Side-chain swaps in a minibinder against a Pseudorhodoferax XRE-family regulator

The target was a Pseudorhodoferax transcriptional regulator with an XRE-family helix-turn-helix domain, or possibly one domain of it: MRDRLPPSALMLRMRFGATLKGRRQDLGFTQGDIAERLGIEANMVSQVERGVTALPMHDLQRWAAALRMPKAALADRFAFYNLPDFYCARYNKDPYAVEELARPALTARSAPGRPAERGARDRREP

The starting binder had 66 residues: SIEEIKEEIVEKLHRIYSSTQDKLDKLINKAHEEGDEEEEKALTKISNDFEEAIEKLMAAIMNIGQ

Modelled complex:
Amino acid sequence: MRDRLPPSALMLRMRFGATLKGRRQDLGFTQGDIAERLGIEANMVSQVERGVTALPMHDLQRWAAALRMPKAALADRFAFYNLPDFYCARYNKDPYAVEELARPALTARSAPGRPAERGARDRREP
Amino acid sequence: SIEEIKEEIVEKLHRIYSSTQDKLDKLINKAHEEGDEEEEKALTKISNDFEEAIEKLMAAIMNIGQ
Repeated sequence: MRDRLPPSALMLRMRFGATLKGRRQDLGFTQGDIAERLGIEANMVSQVERGVTALPMHDLQRWAAALRMPKAALADRFAFYNLPDFYCARYNKDPYAVEELARPALTARSAPGRPAERGARDRREP
Repeated sequence: SIEEIKEEIVEKLHRIYSSTQDKLDKLINKAHEEGDEEEEKALTKISNDFEEAIEKLMAAIMNIGQ
């Protein structure tokens, strides 16, 4: 069963999955290794890593243990990618910065997140 | 509308990404089970490079008209 998501949410979930994949690869674990620890099929690990299905929220702590991540670190990443409005409200963050992370790896040679300029350019009319 | 077309293209790119990565994951797992470390490493690099390329394409499509 496929999830129907708007494009920005789809890209964020794909990026979340890629983050889990990267952590697993850094540890030298296979998808089978993670699946065994979680008691699930290796294909389910693959589906979460590809963003085809969401990481089940009620399994968050088990996934953190399997990926040897602090529970809080995984929870923050989960909220950032899957609940961006909640994340911005909870941590007083700019919603534009969250959407920017969904968009272009291509445009950011340097670390984004700081204002490029101190100009107030919003509110400008055509 | 342009926005509907962009959404459709991004959805299609994700489907291609997911289908391709599913097959690559199977090949990677097989290489691992057979102890073929060089093949496993090569396939893993291909998978990671493809993921990066698809993400860049999806982002570029969403930026059309910006």

The site combined a nonpolar patch (target Pro7, Leu10, Met11 and Met14) with charged and polar residues (target Arg15, Lys21, Gln25, Gln31, Ser46 and Arg50). Two binder helices lay across it. All structures and effects reported here were computed, not measured.

Introducing E11Y and D49N in the first step raised predicted binding. In the binder's first helix, Glu11 had only grazed the target, whereas Tyr11 rested against target Pro7 and Leu10 and hydrogen-bonded to the Leu5 backbone. Binder position 49 made no lasting contact in either form, so the tyrosine was the likelier cause, though it was not tested alone. Both swaps entered the running best.

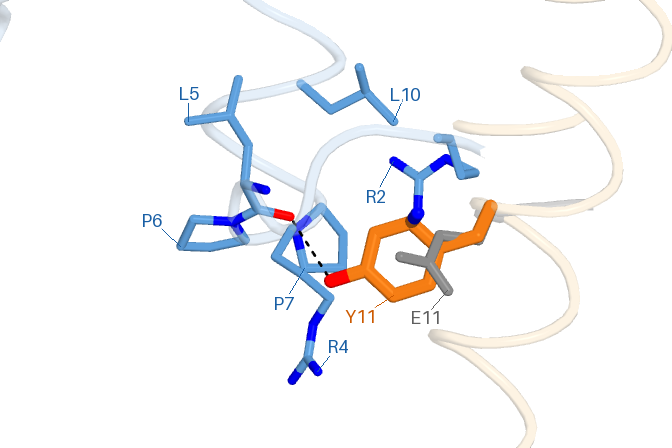
E11Y near target Arg4, Leu5, Pro7 and Leu10, with the old side chain gray, the new one orange and target residues blue. Throughout, dashed lines are the polar contacts of just the one model drawn; the discussion ignores those that don't recur across predictions.

As a result of D25S, predicted affinity fell sharply. Binder Asp25, further along the first helix, had hydrogen-bonded to target Gln31 and Ser46. The shorter, uncharged serine only brushed Gln31, and binder hydrogen bonds to target Arg50 and Lys21 were lost elsewhere. The aspartate appeared to anchor this polar region and was retained.

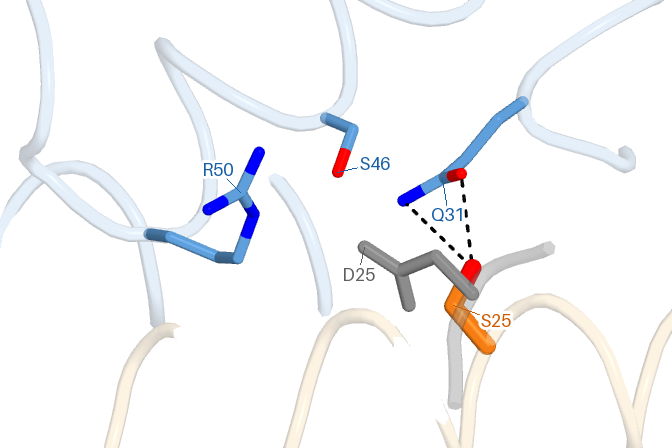
D25S with target Gln31, Ser46 and Arg50.

Relative to the running best, H14F was predicted to bind better. Binder His14 had touched target Leu10 and Val52 and hydrogen-bonded to the Arg50 backbone. Phenylalanine gave up that bond but contacted target Leu10, Met14, Gly51 and Val52, suggesting that this greasy pocket valued a nonpolar ring more. Binder Glu7 also gained a salt bridge to target Arg4. The swap was carried forward.

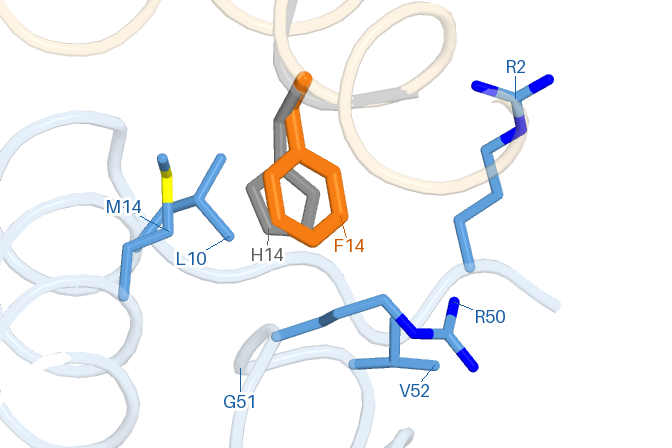
H14F among target Leu10, Met14, Arg50, Gly51 and Val52.

When A59D was applied, modelled binding stayed about flat. In the binder's second helix, aspartate kept the alanine's contact with target Pro104 and added a salt bridge to Arg15. The cost of stripping water from both charges may have offset the pairing. The running best was unchanged.

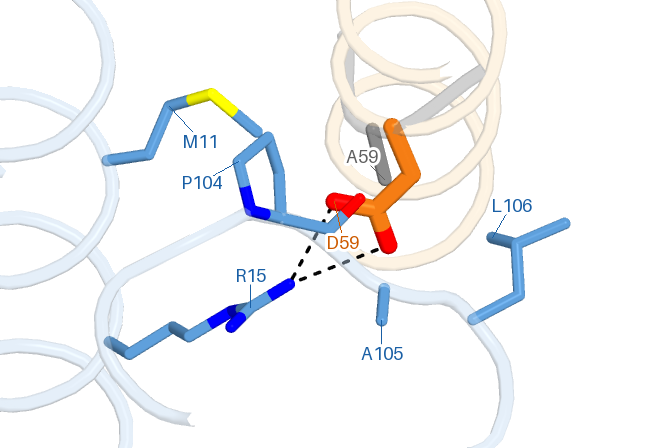
A59D with target Met11, Arg15 and Pro104.

Introducing F14S and N48L greatly lowered predicted binding. Binder Ser14 reached only target Leu10, leaving most of the pocket empty. Leucine could not make the hydrogen bonds that binder Asn48, in the second helix, had formed with target Lys21 and Gln25. Either loss could have mattered, and both swaps were dropped.

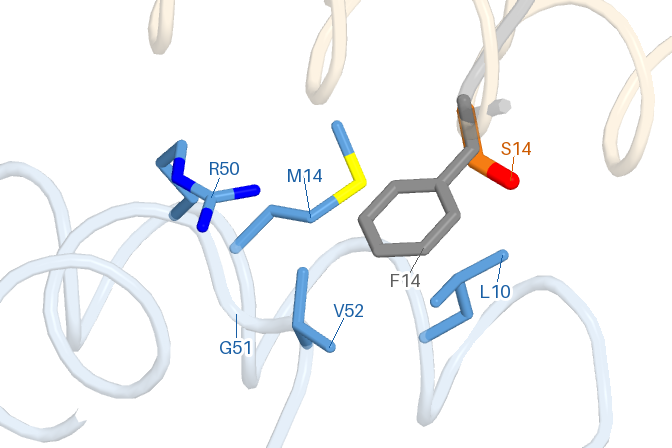
F14S with target Leu10, Met14, Gly51 and Val52.

With N63T, predicted affinity roughly held. Neither side chain at this position near the binder's C-terminus engaged the target consistently, and the swap was not kept.

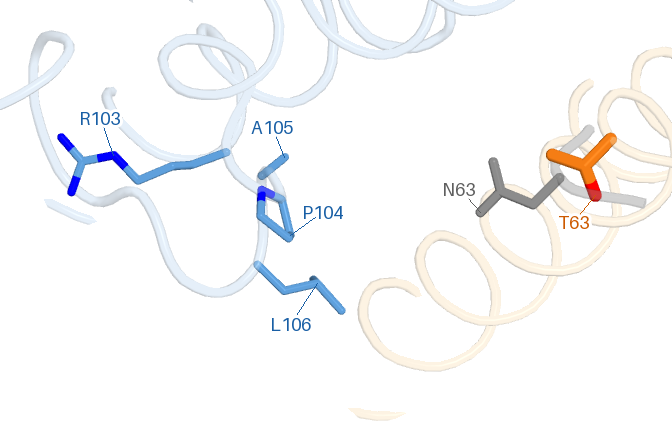
N63T near target Arg103, Pro104 and Leu106.

Compared with the running best, Y11E with F14W was expected to bind worse. Binder Glu11 formed a salt bridge with target Arg4 but lacked the tyrosine's Leu5 hydrogen bond and Leu10 contact. The bulkier Trp14 stayed against target Leu10, Met14 and Val52 but not Gly51. Their effects could not be separated, and neither was adopted.

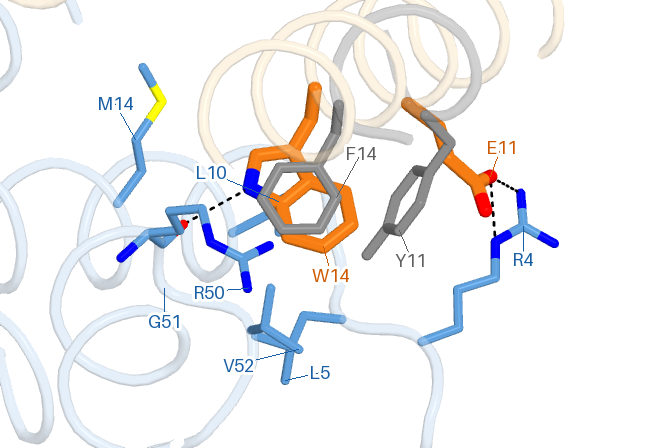
F14W and Y11E with target Arg4, Leu5, Leu10, Met14 and Val52.

When D22T and E51S were applied, computed binding went down. Binder Thr22, in the first helix, replaced a salt bridge to target Arg50 with a hydrogen bond, while Ser51, in the second, lost the glutamate's salt bridge to target Lys21. Other hydrogen bonds to both target residues also disappeared, so the small side chains may have loosened the wider polar network. The pair was discarded.

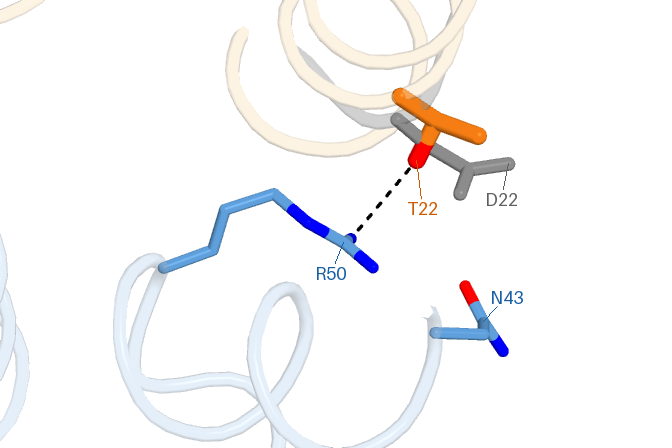
D22T with target Asn43 and Arg50.

Introducing Y11L, A60D and M62R cut predicted binding steeply. Binder Leu11 scarcely reached target Leu10 and offered no hydroxyl for hydrogen bonding. Binder Met62 had lain against target Pro7, whereas arginine moved to Ser8 and Met11, bringing a charge to the nonpolar patch. Binder position 60 stayed clear of the target. The changes at 11 and 62 were the likelier causes, and all three were set aside.

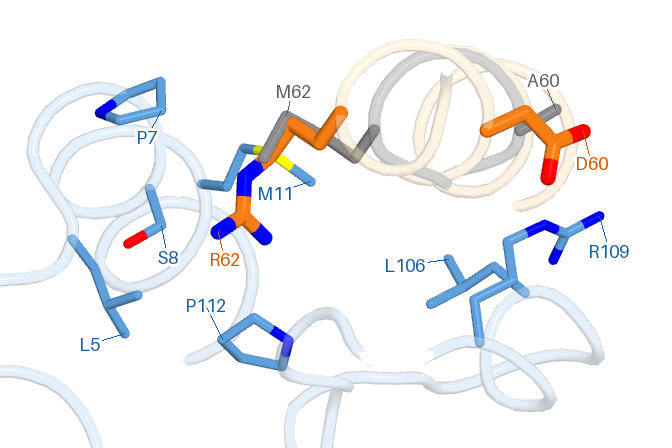
M62R and A60D with target Pro7, Ser8, Met11 and Leu106.

As a result of N48D, M58A and N63E, modelled affinity decreased greatly. Binder Asp48 still engaged target Lys21 and Gln25, and Glu63 gained a salt bridge to target Arg103. However, binder Met58 had covered both target Met11 and Met14, and alanine reached only Met11. Lost nonpolar contact plausibly outweighed the new charge pairs, though no swap was isolated. None was kept.

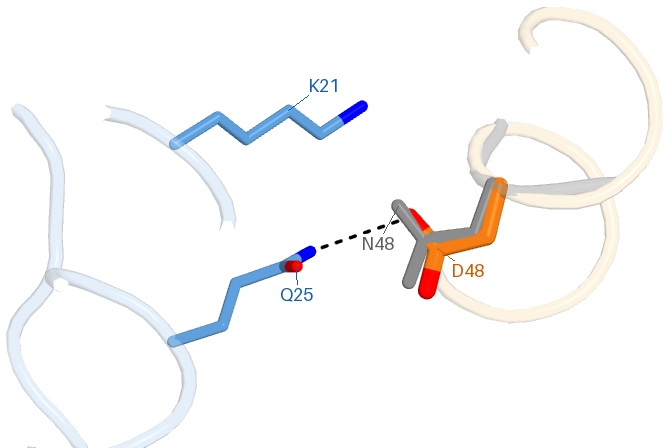
N48D with target Lys21 and Gln25.

Relative to the running best, N48F was predicted to bind worse. The ring found no stable partner, and the asparagine's hydrogen bonds to target Lys21 and Gln25 were gone, as was the salt bridge from binder Glu51 to Lys21. This single swap suggested that the position needed a polar group, and Asn48 stayed.

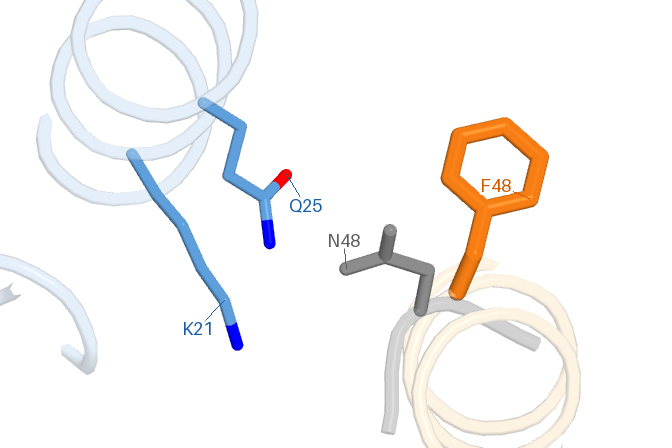
N48F with target Lys21 and Gln25.

When D22Y, E55L and A59D were applied, predicted binding went up. Binder Tyr22 lay against target Arg50 without the former salt bridge, a contact that suits an aromatic ring beside arginine's flat charged group. In the second helix, binder Leu55 contacted target Met14 and Arg15, while Asp59 took over the Arg15 salt bridge from Glu55. Binder Glu51 lost its bridge to target Lys21. A59D alone had made little difference, which pointed to the other swaps or the combination. All three joined the running best.

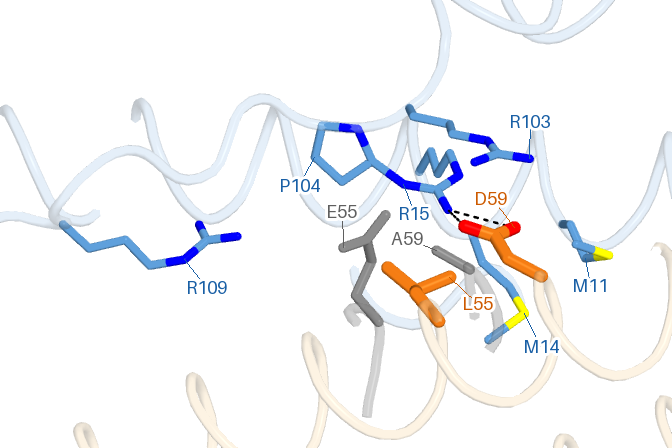
E55L and A59D with target Met11, Met14, Arg15 and Pro104.

Introducing K41A, E51H and K56M lowered expected binding. Binder positions 41 and 56 had no persistent target contact before or after. Binder His51 kept the glutamate's contact with target Ala18 and added a hydrogen bond to the Met14 backbone, while binder Asn48 lost its bond to target Lys21. These mixed changes did not clearly explain the decline, and the swaps were dropped.

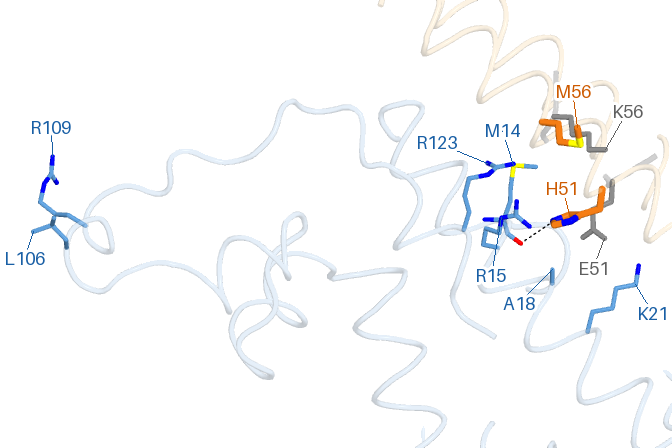
E51H and K56M with target Met14, Arg15, Ala18 and Lys21.

With L55Q, computed affinity held about level. Binder Gln55 stayed against target Arg15 but left Met14, and binder Glu51 regained its salt bridge to target Lys21. The position evidently did not require a nonpolar side chain, although Leu55 remained in the running best.

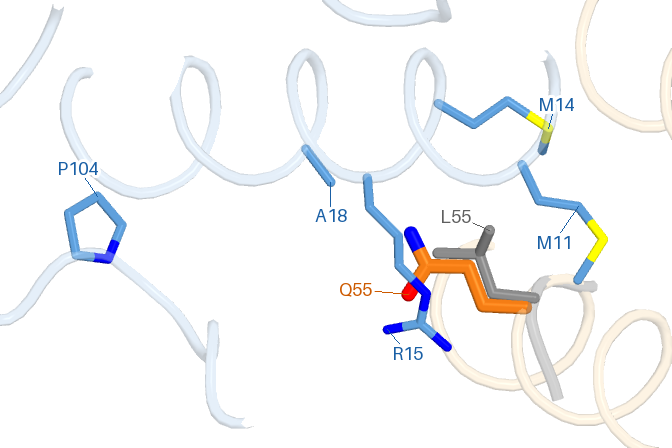
L55Q with target Met14, Arg15 and Ala18.

Against the running best, N29T was predicted to bind about the same. Threonine lost the hydrogen bond from binder Asn29, late in the first helix, to target Gln31, implying that this bond contributed little. The swap was not taken up.

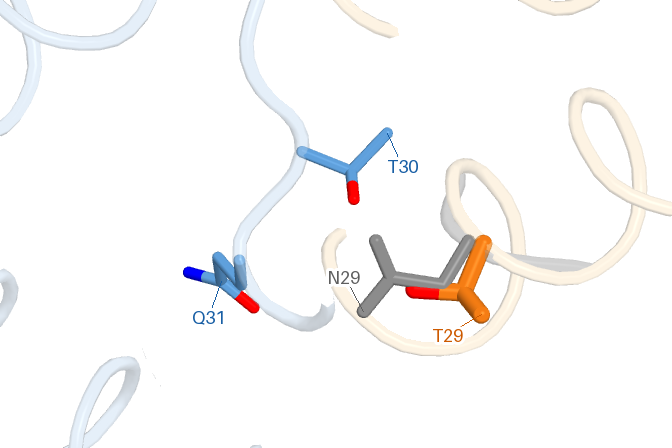
N29T with target Thr30 and Gln31.

When Y11Q and F14L were applied, modelled binding dropped sharply. Binder Gln11 only skimmed target Pro7 and lacked the Leu5 hydrogen bond. Binder Leu14 kept target Leu10 and Met14 but traded Gly51 and Val52 for Met1 and Met11. The binder also shifted on the target, suggesting that one or both rings had helped to seat it. Both rings were retained.

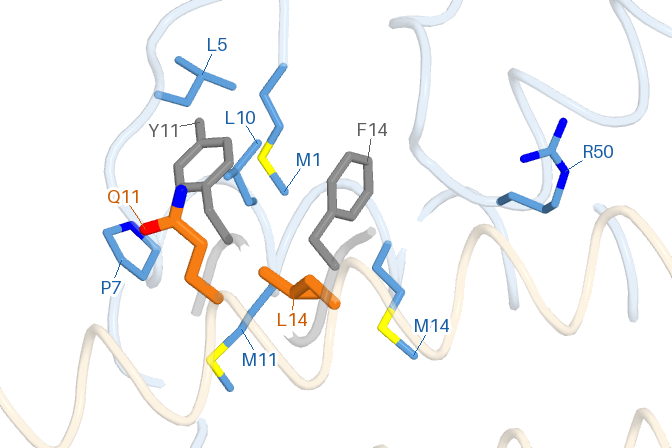
F14L and Y11Q with target Met1, Pro7, Leu10, Met11 and Met14.

Introducing F14W, S18D and M58A greatly reduced predicted binding. Binder Trp14 again missed target Gly51, and Ala58 again lost target Met14. In the first helix, binder Asp18 exchanged the serine's hydrogen bonds to target Arg50 for a salt bridge. Poorer coverage of the nonpolar patch may have contributed, but the effects were not separable. All three were discarded.

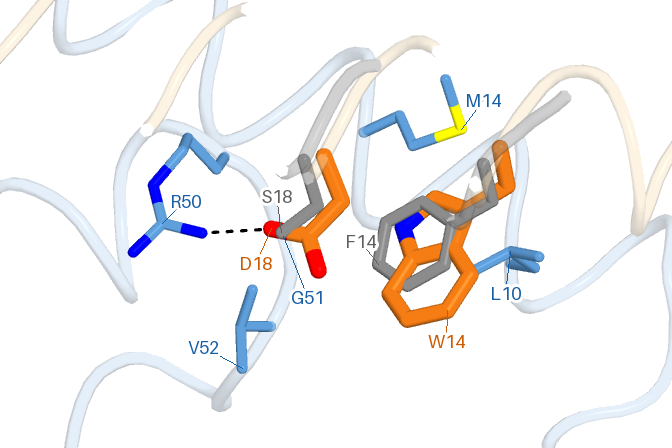
F14W and S18D with target Leu10, Met14, Arg50 and Val52.

The best design overall carried E11Y, H14F, D22Y, E55L, A59D and D49N. It had a confidently modelled interface and was predicted to bind far better than the start.

Its sequence was: SIEEIKEEIVYKLFRIYSSTQYKLDKLINKAHEEGDEEEEKALTKISNNFEEAILKLMDAIMNIGQ

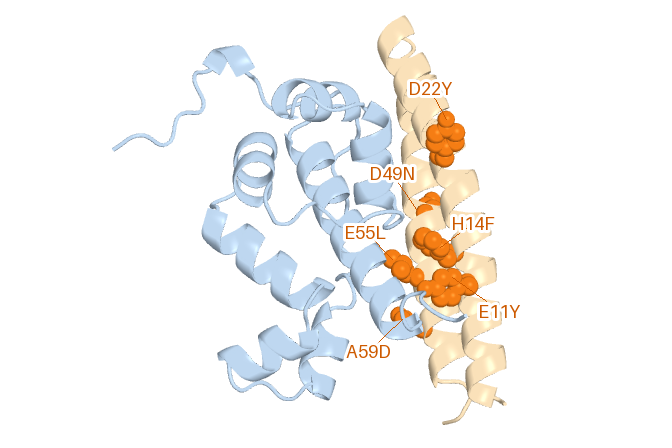
The final complex, with the target pale blue, the binder pale orange and side chains that differ from the start as orange spheres.

The predictions favored a binder that covered the target's nonpolar patch while keeping specific hydrogen bonds beside it. At binder position 14 they favored phenylalanine, against target Leu10, Met14, Gly51 and Val52. Binder Tyr11, reaching the target's Leu5 backbone, and Met58 and Met62, covering target Pro7, Met11 and Met14, also appeared useful, although they were only changed alongside other residues. On the polar side, single swaps supported binder Asp25 for target Gln31 and Ser46, and binder Asn48 for target Lys21 and Gln25. Binder Tyr22 at target Arg50, with Leu55 and Asp59 at target Arg15, was favored as a set, while binder positions 29, 55 and 63 tolerated the neutral polar replacements tried. The changes to avoid, by these predictions, were shortening binder Asp25, making position 48 nonpolar, and giving up close contact with the nonpolar patch in exchange for extra salt bridges.